Scientist: The target is a coat protein from Leviviricetes, a class of RNA viruses that infect bacteria. What does its binding site look like?

Colleague: It combines a sheet, including an exposed strand, with neighbouring helices. Nothing here is measured: the structures and the effects on binding are all computed predictions.

Scientist: Here is the target sequence: MALTDPQSIKISGTTTSLPRVSTSGSSSTYESSDGLIKVSLASQNGNRKRQTWRVDVNKFTTDPFIPAQNVKVSMSFYIVFDRPATGYSNAEALATAVGAIEALTSTENKVLNALLGGQS

And the starting 63-residue minibinder: SKREVVGYMVLPDSNGNGRLVIIALEPDGSFRFVALEFKSKDPENDPEFQRWAEEQKRKVEEQ

Computed backbone of the complex, before any changes:
């Protein structure tokens, strides 16, 4: 599966272009030219239909034990949309996904901030 | 007319700890987010995490 090429992502006000680096019938990967940001899509069709969006963010930071050197650190985040194999149309799935994302980001990201800040 | 799990998010940290957030749609059309802590360095490839997560999703739907 594939989206438009290139994709882009905006992090901390900076928009980064993500050219497609691979695609298959069930997945696609988009990566920044410096290789530090990757967005991946995957689809699984089994007893349930599951679609995954994933971002991996890498950076170089100072080695806490050897200050003259840098180390590569990473973080990732993924979300899975999950439904029964039958019984929900693509339009219903889209409406549900949009609603969930809006619930996470509404009111200046209140729910998302709580989830990331360790308040549960 | 029943609560349904419609998705989930996985937020791992660098120490092998993480948070699973189960996304449920309530019968009234609102969303409920259930956050659970877990230990796994690679939850995508951890069968024990995957079995535990499926059990938690089932429990959310049954409540």
């Amino acid at each position: 599966m594939a989206l438009t090429d290139p994709q882009s992502i905006k992090i901390s006000g900076t928009t980064t272009s993500l050219p497609r680096v691979s695609t298959s019938g069930s997945s696609s990967t988009y990566e920044s030219s410096d290789g530090l940001i990757k967005v991946s899509l995957a689809s699984q069709n089994g007893n349930r239909k599951r679609q995954t969006w994933r971002v991996d963010v890498n950076k170089f930071t100072t080695d806490p034990f050897i200050p003259a050197q840098n180390v590569k650190v990473s973080m990732s985040f993924y979300i899975v949309f999950d439904r029964p194999a039958t019984g929900y149309s693509n339009a219903e799935a889209l409406a549900t996904a949009v609603g969930a994302i809006e619930a996470l980001t509404s009111t200046e990201n209140k729910v998302l901030n709580a989830l990331l800040g360790g308040q549960s | 007319s029943k609560r349904e799990v419609v998705g989930y998010m996985v937020l791992p940290d660098s120490n092998g700890n993480g948070r699973l957030v189960i996304i449920a749609l309530e019968p009234d059309g609102s969303f409920r987010f259930v956050a659970l802590e877990f230990k796994s360095k690679d939850p995508e490839n951890d069968p024990e995490f995957q079995r535990w997560a499926e059990e938690q999703k089932r429990k959310v739907e049954e409540q």

How do they meet?

Colleague: The binder's first strand pairs with the target's strand at Y78, V80 and D82, while its second and third strands face the target's helices. Each edit is made on the best design so far, called the reference.

Scientist: Take V10→I. In the binder's first strand, V10 makes a backbone hydrogen bond with target Y78 and rests against it. What happens?

Colleague: Predicted binding is weaker, and the design has no reliable placement on the target. The extra methylene may crowd the paired strands.

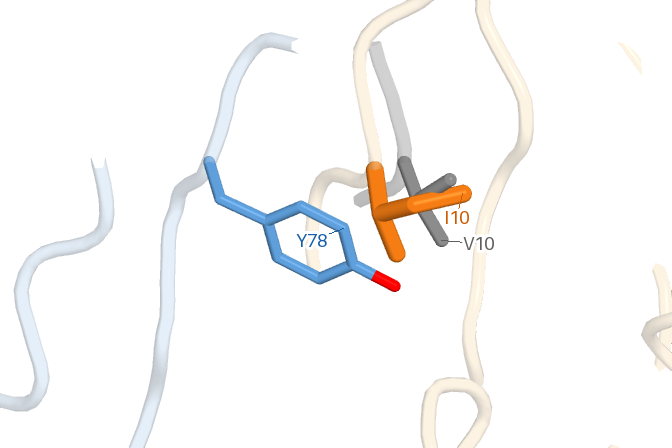
V10→I beside target Y78, with the old side chain gray, the new one orange and target residues blue. Throughout, dashed lines are the polar contacts of just the one model drawn; the text follows the consensus of the predictions, so the two can differ.

Scientist: What about F31→Y? This third-strand ring lies against the target helix at T96, G99, A100 and A103.

Colleague: It is predicted to impair binding, leaving the arrangement of the complex uncertain. That patch is largely nonpolar, so the added hydroxyl may be buried without a partner.

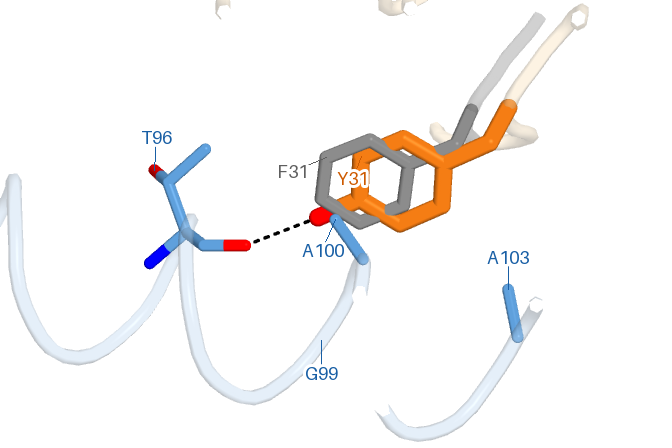
F31→Y with target T96, G99, A100 and A103.

Scientist: And F33→Y, on the same strand, where the ring meets target A103, L104 and V111?

Colleague: Computed binding goes down, again without a trustworthy pose. These aliphatic side chains offer a hydroxyl nothing to replace the water it would lose.

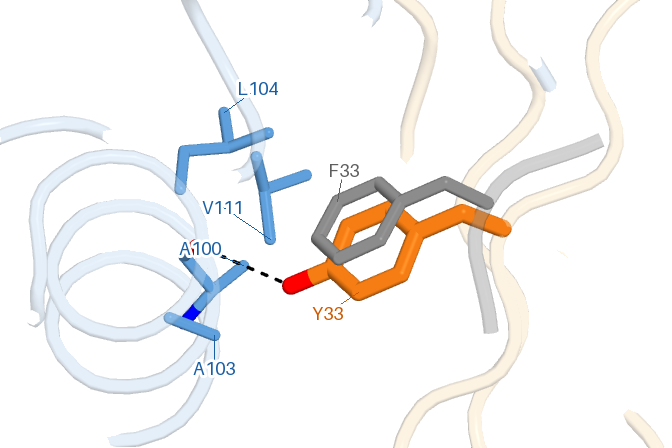
F33→Y with target A100, A103, L104 and V111.

Scientist: In the second strand, I23 only grazes target I79 and A100. How does I23→Y fare?

Colleague: The edit is predicted to weaken binding, and no dependable complex emerges. Light contact need not mean spare room, and tyrosine may be too large or too polar here.

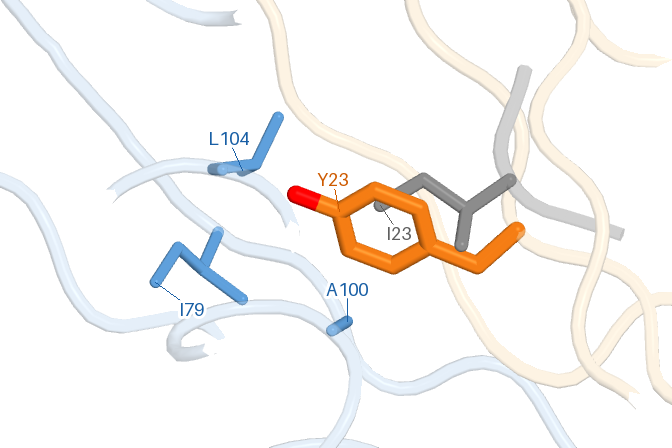
I23→Y with target I79, A100 and L104.

Scientist: A35, in the third strand, brushes target L115 and S120. What does A35→L do?

Colleague: It is predicted to be harmful. The binder's position becomes unclear, perhaps because leucine needs more space than there is beside the target's C-terminus.

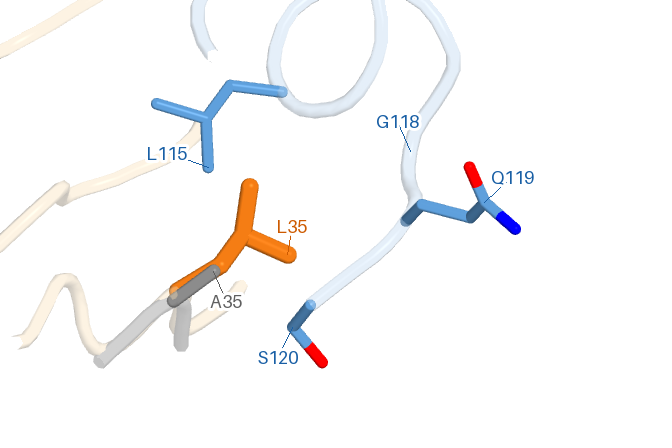
A35→L with target L115, G118, Q119 and S120.

Scientist: How about V21→I, where the second-strand valine leans on target L115?

Colleague: Predicted binding is about the same, so valine stays. Isoleucine keeps that contact, suggesting room for a slightly larger hydrophobic group. Elsewhere, binder P12 and S14 gain backbone hydrogen bonds with target S76 and S74, while binder E44 loses its packing with Y78.

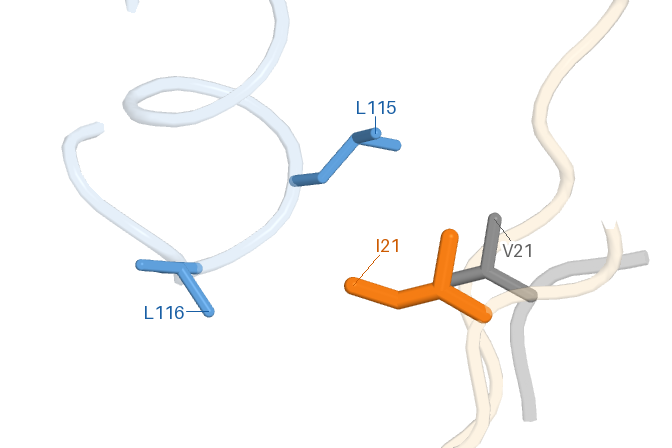
V21→I with target L115 and L116.

Scientist: E54, in the binder's helix, forms a salt bridge with target R50. What comes of E54→K?

Colleague: Predicted binding is weaker, with no well-defined pose. Binder K57 is already close to R50, so another positive charge probably adds repulsion.

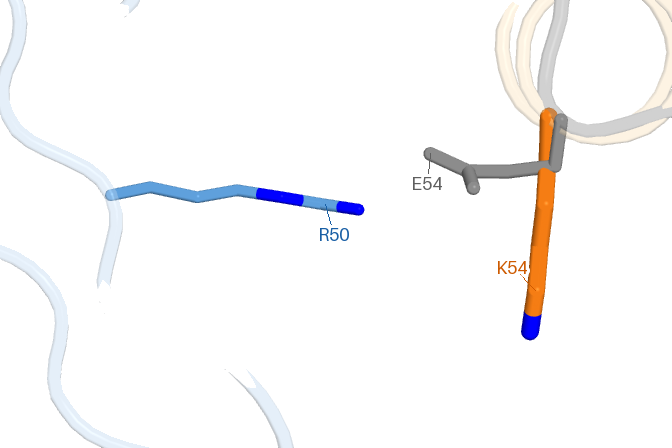
E54→K with target R50, the variant laid onto the reference pose.

Scientist: The binder's loop residue E44 touches target R54 and Y78 and forms a salt bridge with that arginine. What about E44→Q?

Colleague: Predicted binding is much stronger, and this design becomes the reference. Q44 hydrogen-bonds to R54 and still lies against Y78, while binder Y8 gains contact with Y78 and P12 with target M75. A neutral amide may be easier to shield from water than a carboxylate, while still giving the arginine a partner.

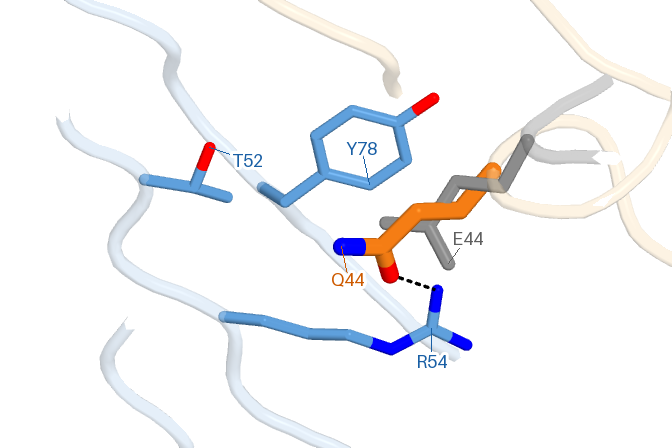
E44→Q with target T52, R54 and Y78.

Scientist: In that reference, first-strand L11 sits against target F77, L115 and L116. How does L11→F compare?

Colleague: It is predicted to improve binding and is carried forward. F11 contacts F77 and L116, and binder F33 now reaches L115, although the new Y8 and P12 contacts disappear. The larger ring plausibly fills this hydrophobic space between strand and helix better.

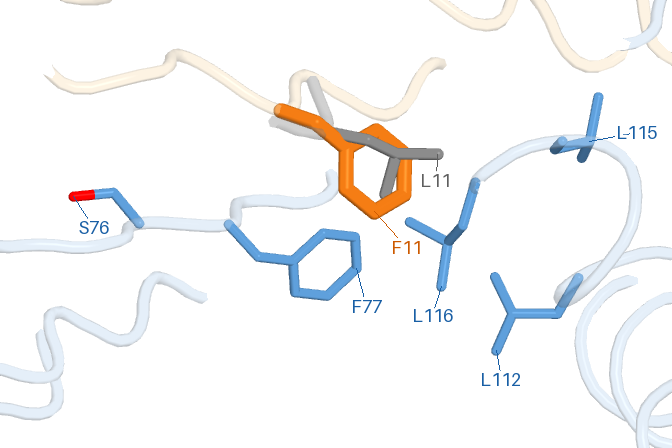
L11→F with target S76, F77, L112, L115 and L116.

Scientist: Binder A35 now rests against target S120. What happens with A35→F?

Colleague: Computed binding goes down sharply, and the binder cannot be placed with confidence. Together with the leucine result, this suggests the position needs a small side chain.

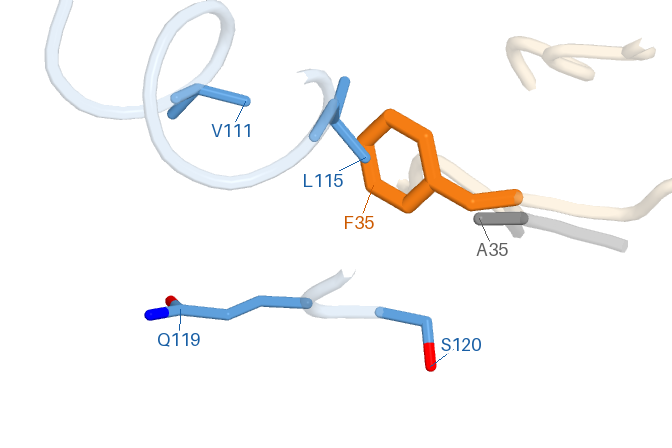
A35→F with target V111, L115, Q119 and S120, the variant laid onto the reference pose.

Scientist: G7, in the first strand, makes only glancing contact with target V80, F81 and D82. And G7→Q?

Colleague: That is predicted to weaken binding greatly, with no reliable complex. Glycine probably lets the two proteins approach closely where a glutamine side chain would collide.

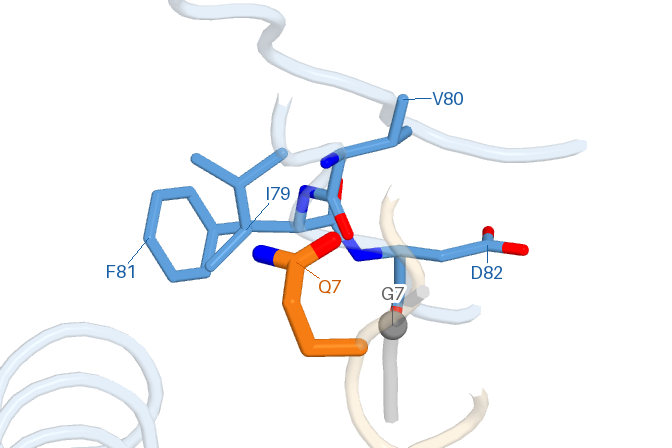
G7→Q with target I79, V80, F81 and D82, the variant laid onto the reference pose.

Scientist: Further along that strand, P12 touches target S76. What does P12→V do?

Colleague: Computed binding goes up, making this the new reference. V12 forms a backbone hydrogen bond with S76, binder S14 gains one with target S74 and touches V73, and Y8 regains Y78. Binder E4 loses its packing with target Y88, and Q44 a backbone hydrogen bond to Y78.

Valine suits a strand and has the backbone NH that proline lacks, so it may stabilize a longer pairing. Similar bonds appeared with V21→I without a predicted gain, however, so they may not be the whole explanation.

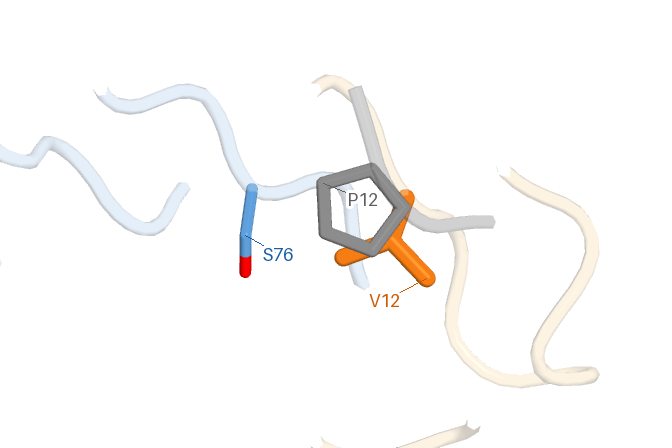
P12→V with target S76.

Scientist: Near the start of the first strand, E4 hydrogen-bonds to target Y88. How does E4→F fare?

Colleague: Predicted binding hardly changes, and E4 stays. The ring loses the hydrogen bond and only skims Y88, suggesting that the bond contributes little.

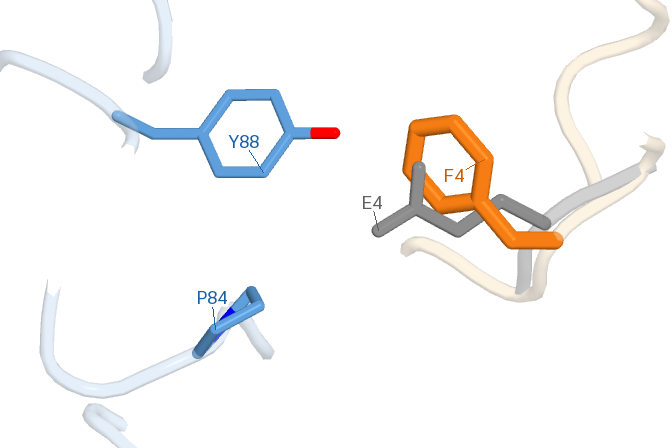
E4→F with target P84 and Y88.

Scientist: Binder E54 still has its salt bridge with target R50. What about E54→D?

Colleague: It is predicted to be harmless, though it is not kept. The shorter aspartate has no lasting target contact, binder K57 is no longer near R50, and Q44 regains its backbone hydrogen bond to Y78. The salt bridge looks dispensable, so lysine's problem was more likely its positive charge.

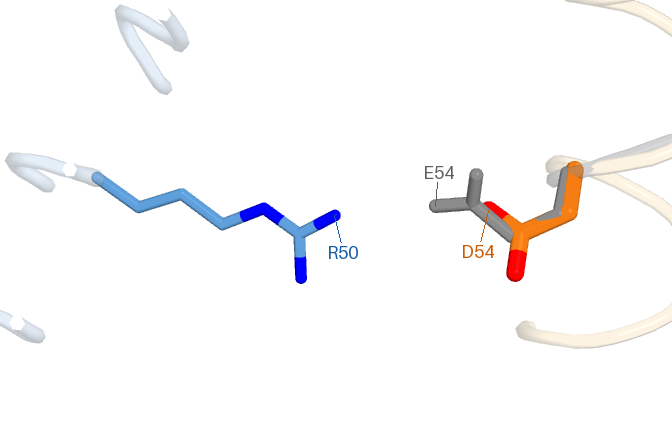
E54→D with target R50.

Scientist: First-strand M9 nestles among target F77, I79 and L104. What follows from M9→L?

Colleague: The edit is predicted to impair binding. Leucine touches the same residues, while binder Y8 loses its contact with Y78 and Q44 gains a backbone hydrogen bond to it. These contacts don't clearly explain the result, but flexible, unbranched methionine may fit the pocket better.

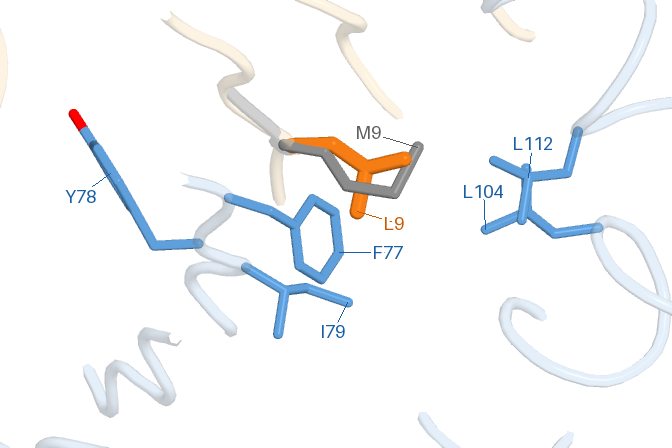
M9→L with target F77, Y78, I79, L104 and L112.

Scientist: Its neighbour Y8 lies against target Y78 and V80, with a backbone hydrogen bond to V80. How about Y8→L?

Colleague: Computed binding stays about level, so tyrosine remains. Leucine keeps both the bond and the packing with V80 but loses Y78, and binder K57 gains a salt bridge with target D82. The aromatic ring seems optional.

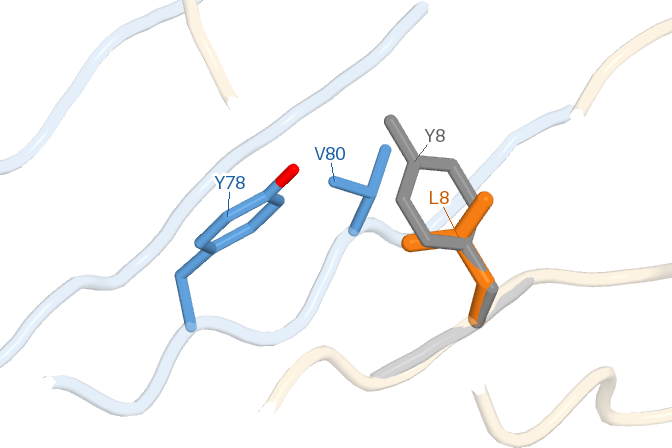
Y8→L with target Y78 and V80.

Scientist: And Y8→A, starting from those same tyrosine contacts?

Colleague: Predicted binding is again essentially unchanged, and the reference stands. Alanine retains only the backbone hydrogen bond with target V80, which suggests that this position contributes mainly through its backbone.

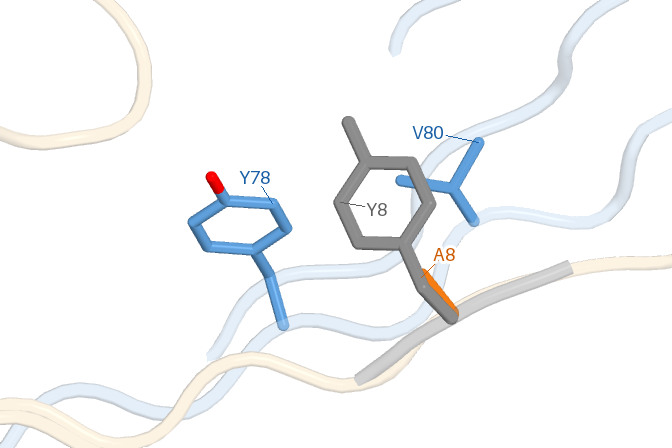
Y8→A with target Y78 and V80.

Scientist: What does E4→Q do, given the binder glutamate's hydrogen bond to target Y88?

Colleague: It is predicted to have little effect and is not adopted. Glutamine keeps the hydrogen bond. As with phenylalanine, removing the charge seems to matter little here.

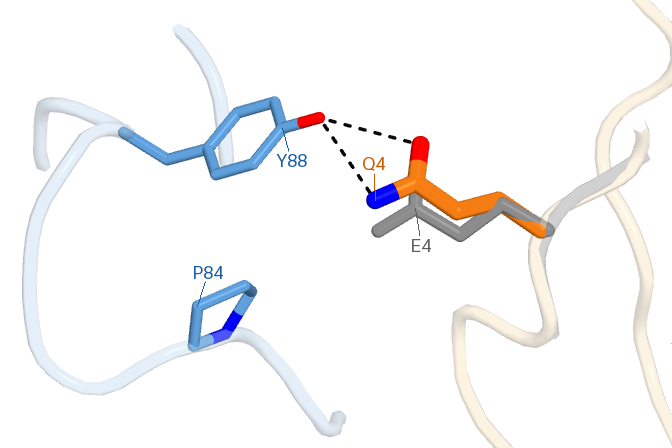
E4→Q with target P84 and Y88.

Scientist: Which design is best overall?

Colleague: The one with L11→F/P12→V/E44→Q. Its predicted binding is much stronger than the starting design's, and its interface is modelled with confidence.

Its sequence is: SKREVVGYMVFVDSNGNGRLVIIALEPDGSFRFVALEFKSKDPQNDPEFQRWAEEQKRKVEEQ

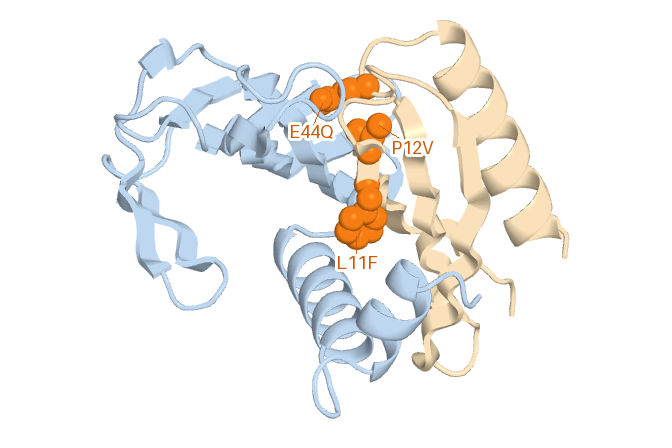
The final complex, with the target pale blue, the binder pale orange and the side chains that differ from the start shown as orange spheres.

Scientist: So what does this target want from a binder?

Colleague: The predictions favor an extended backbone pairing, with binder V6, Y8, V10, V12 and S14 bonded to target D82, V80, Y78, S76 and S74. Along that strand they prefer glycine at 7, valine over isoleucine at 10, and valine over proline at 12.

They also favor closely fitted nonpolar side chains: binder M9 and F11 around target F77, F31 and F33 against the helices, and valine or isoleucine at 21 against target L115. At binder position 44, neutral glutamine suits target R54 and Y78 much better than glutamate. The side chains at 4 and 8 appear forgiving.

The changes they disfavor are tyrosine at binder positions 23, 31 or 33, leucine at 9, bulk at 7 or 35, and a positive charge at 54, facing target R50.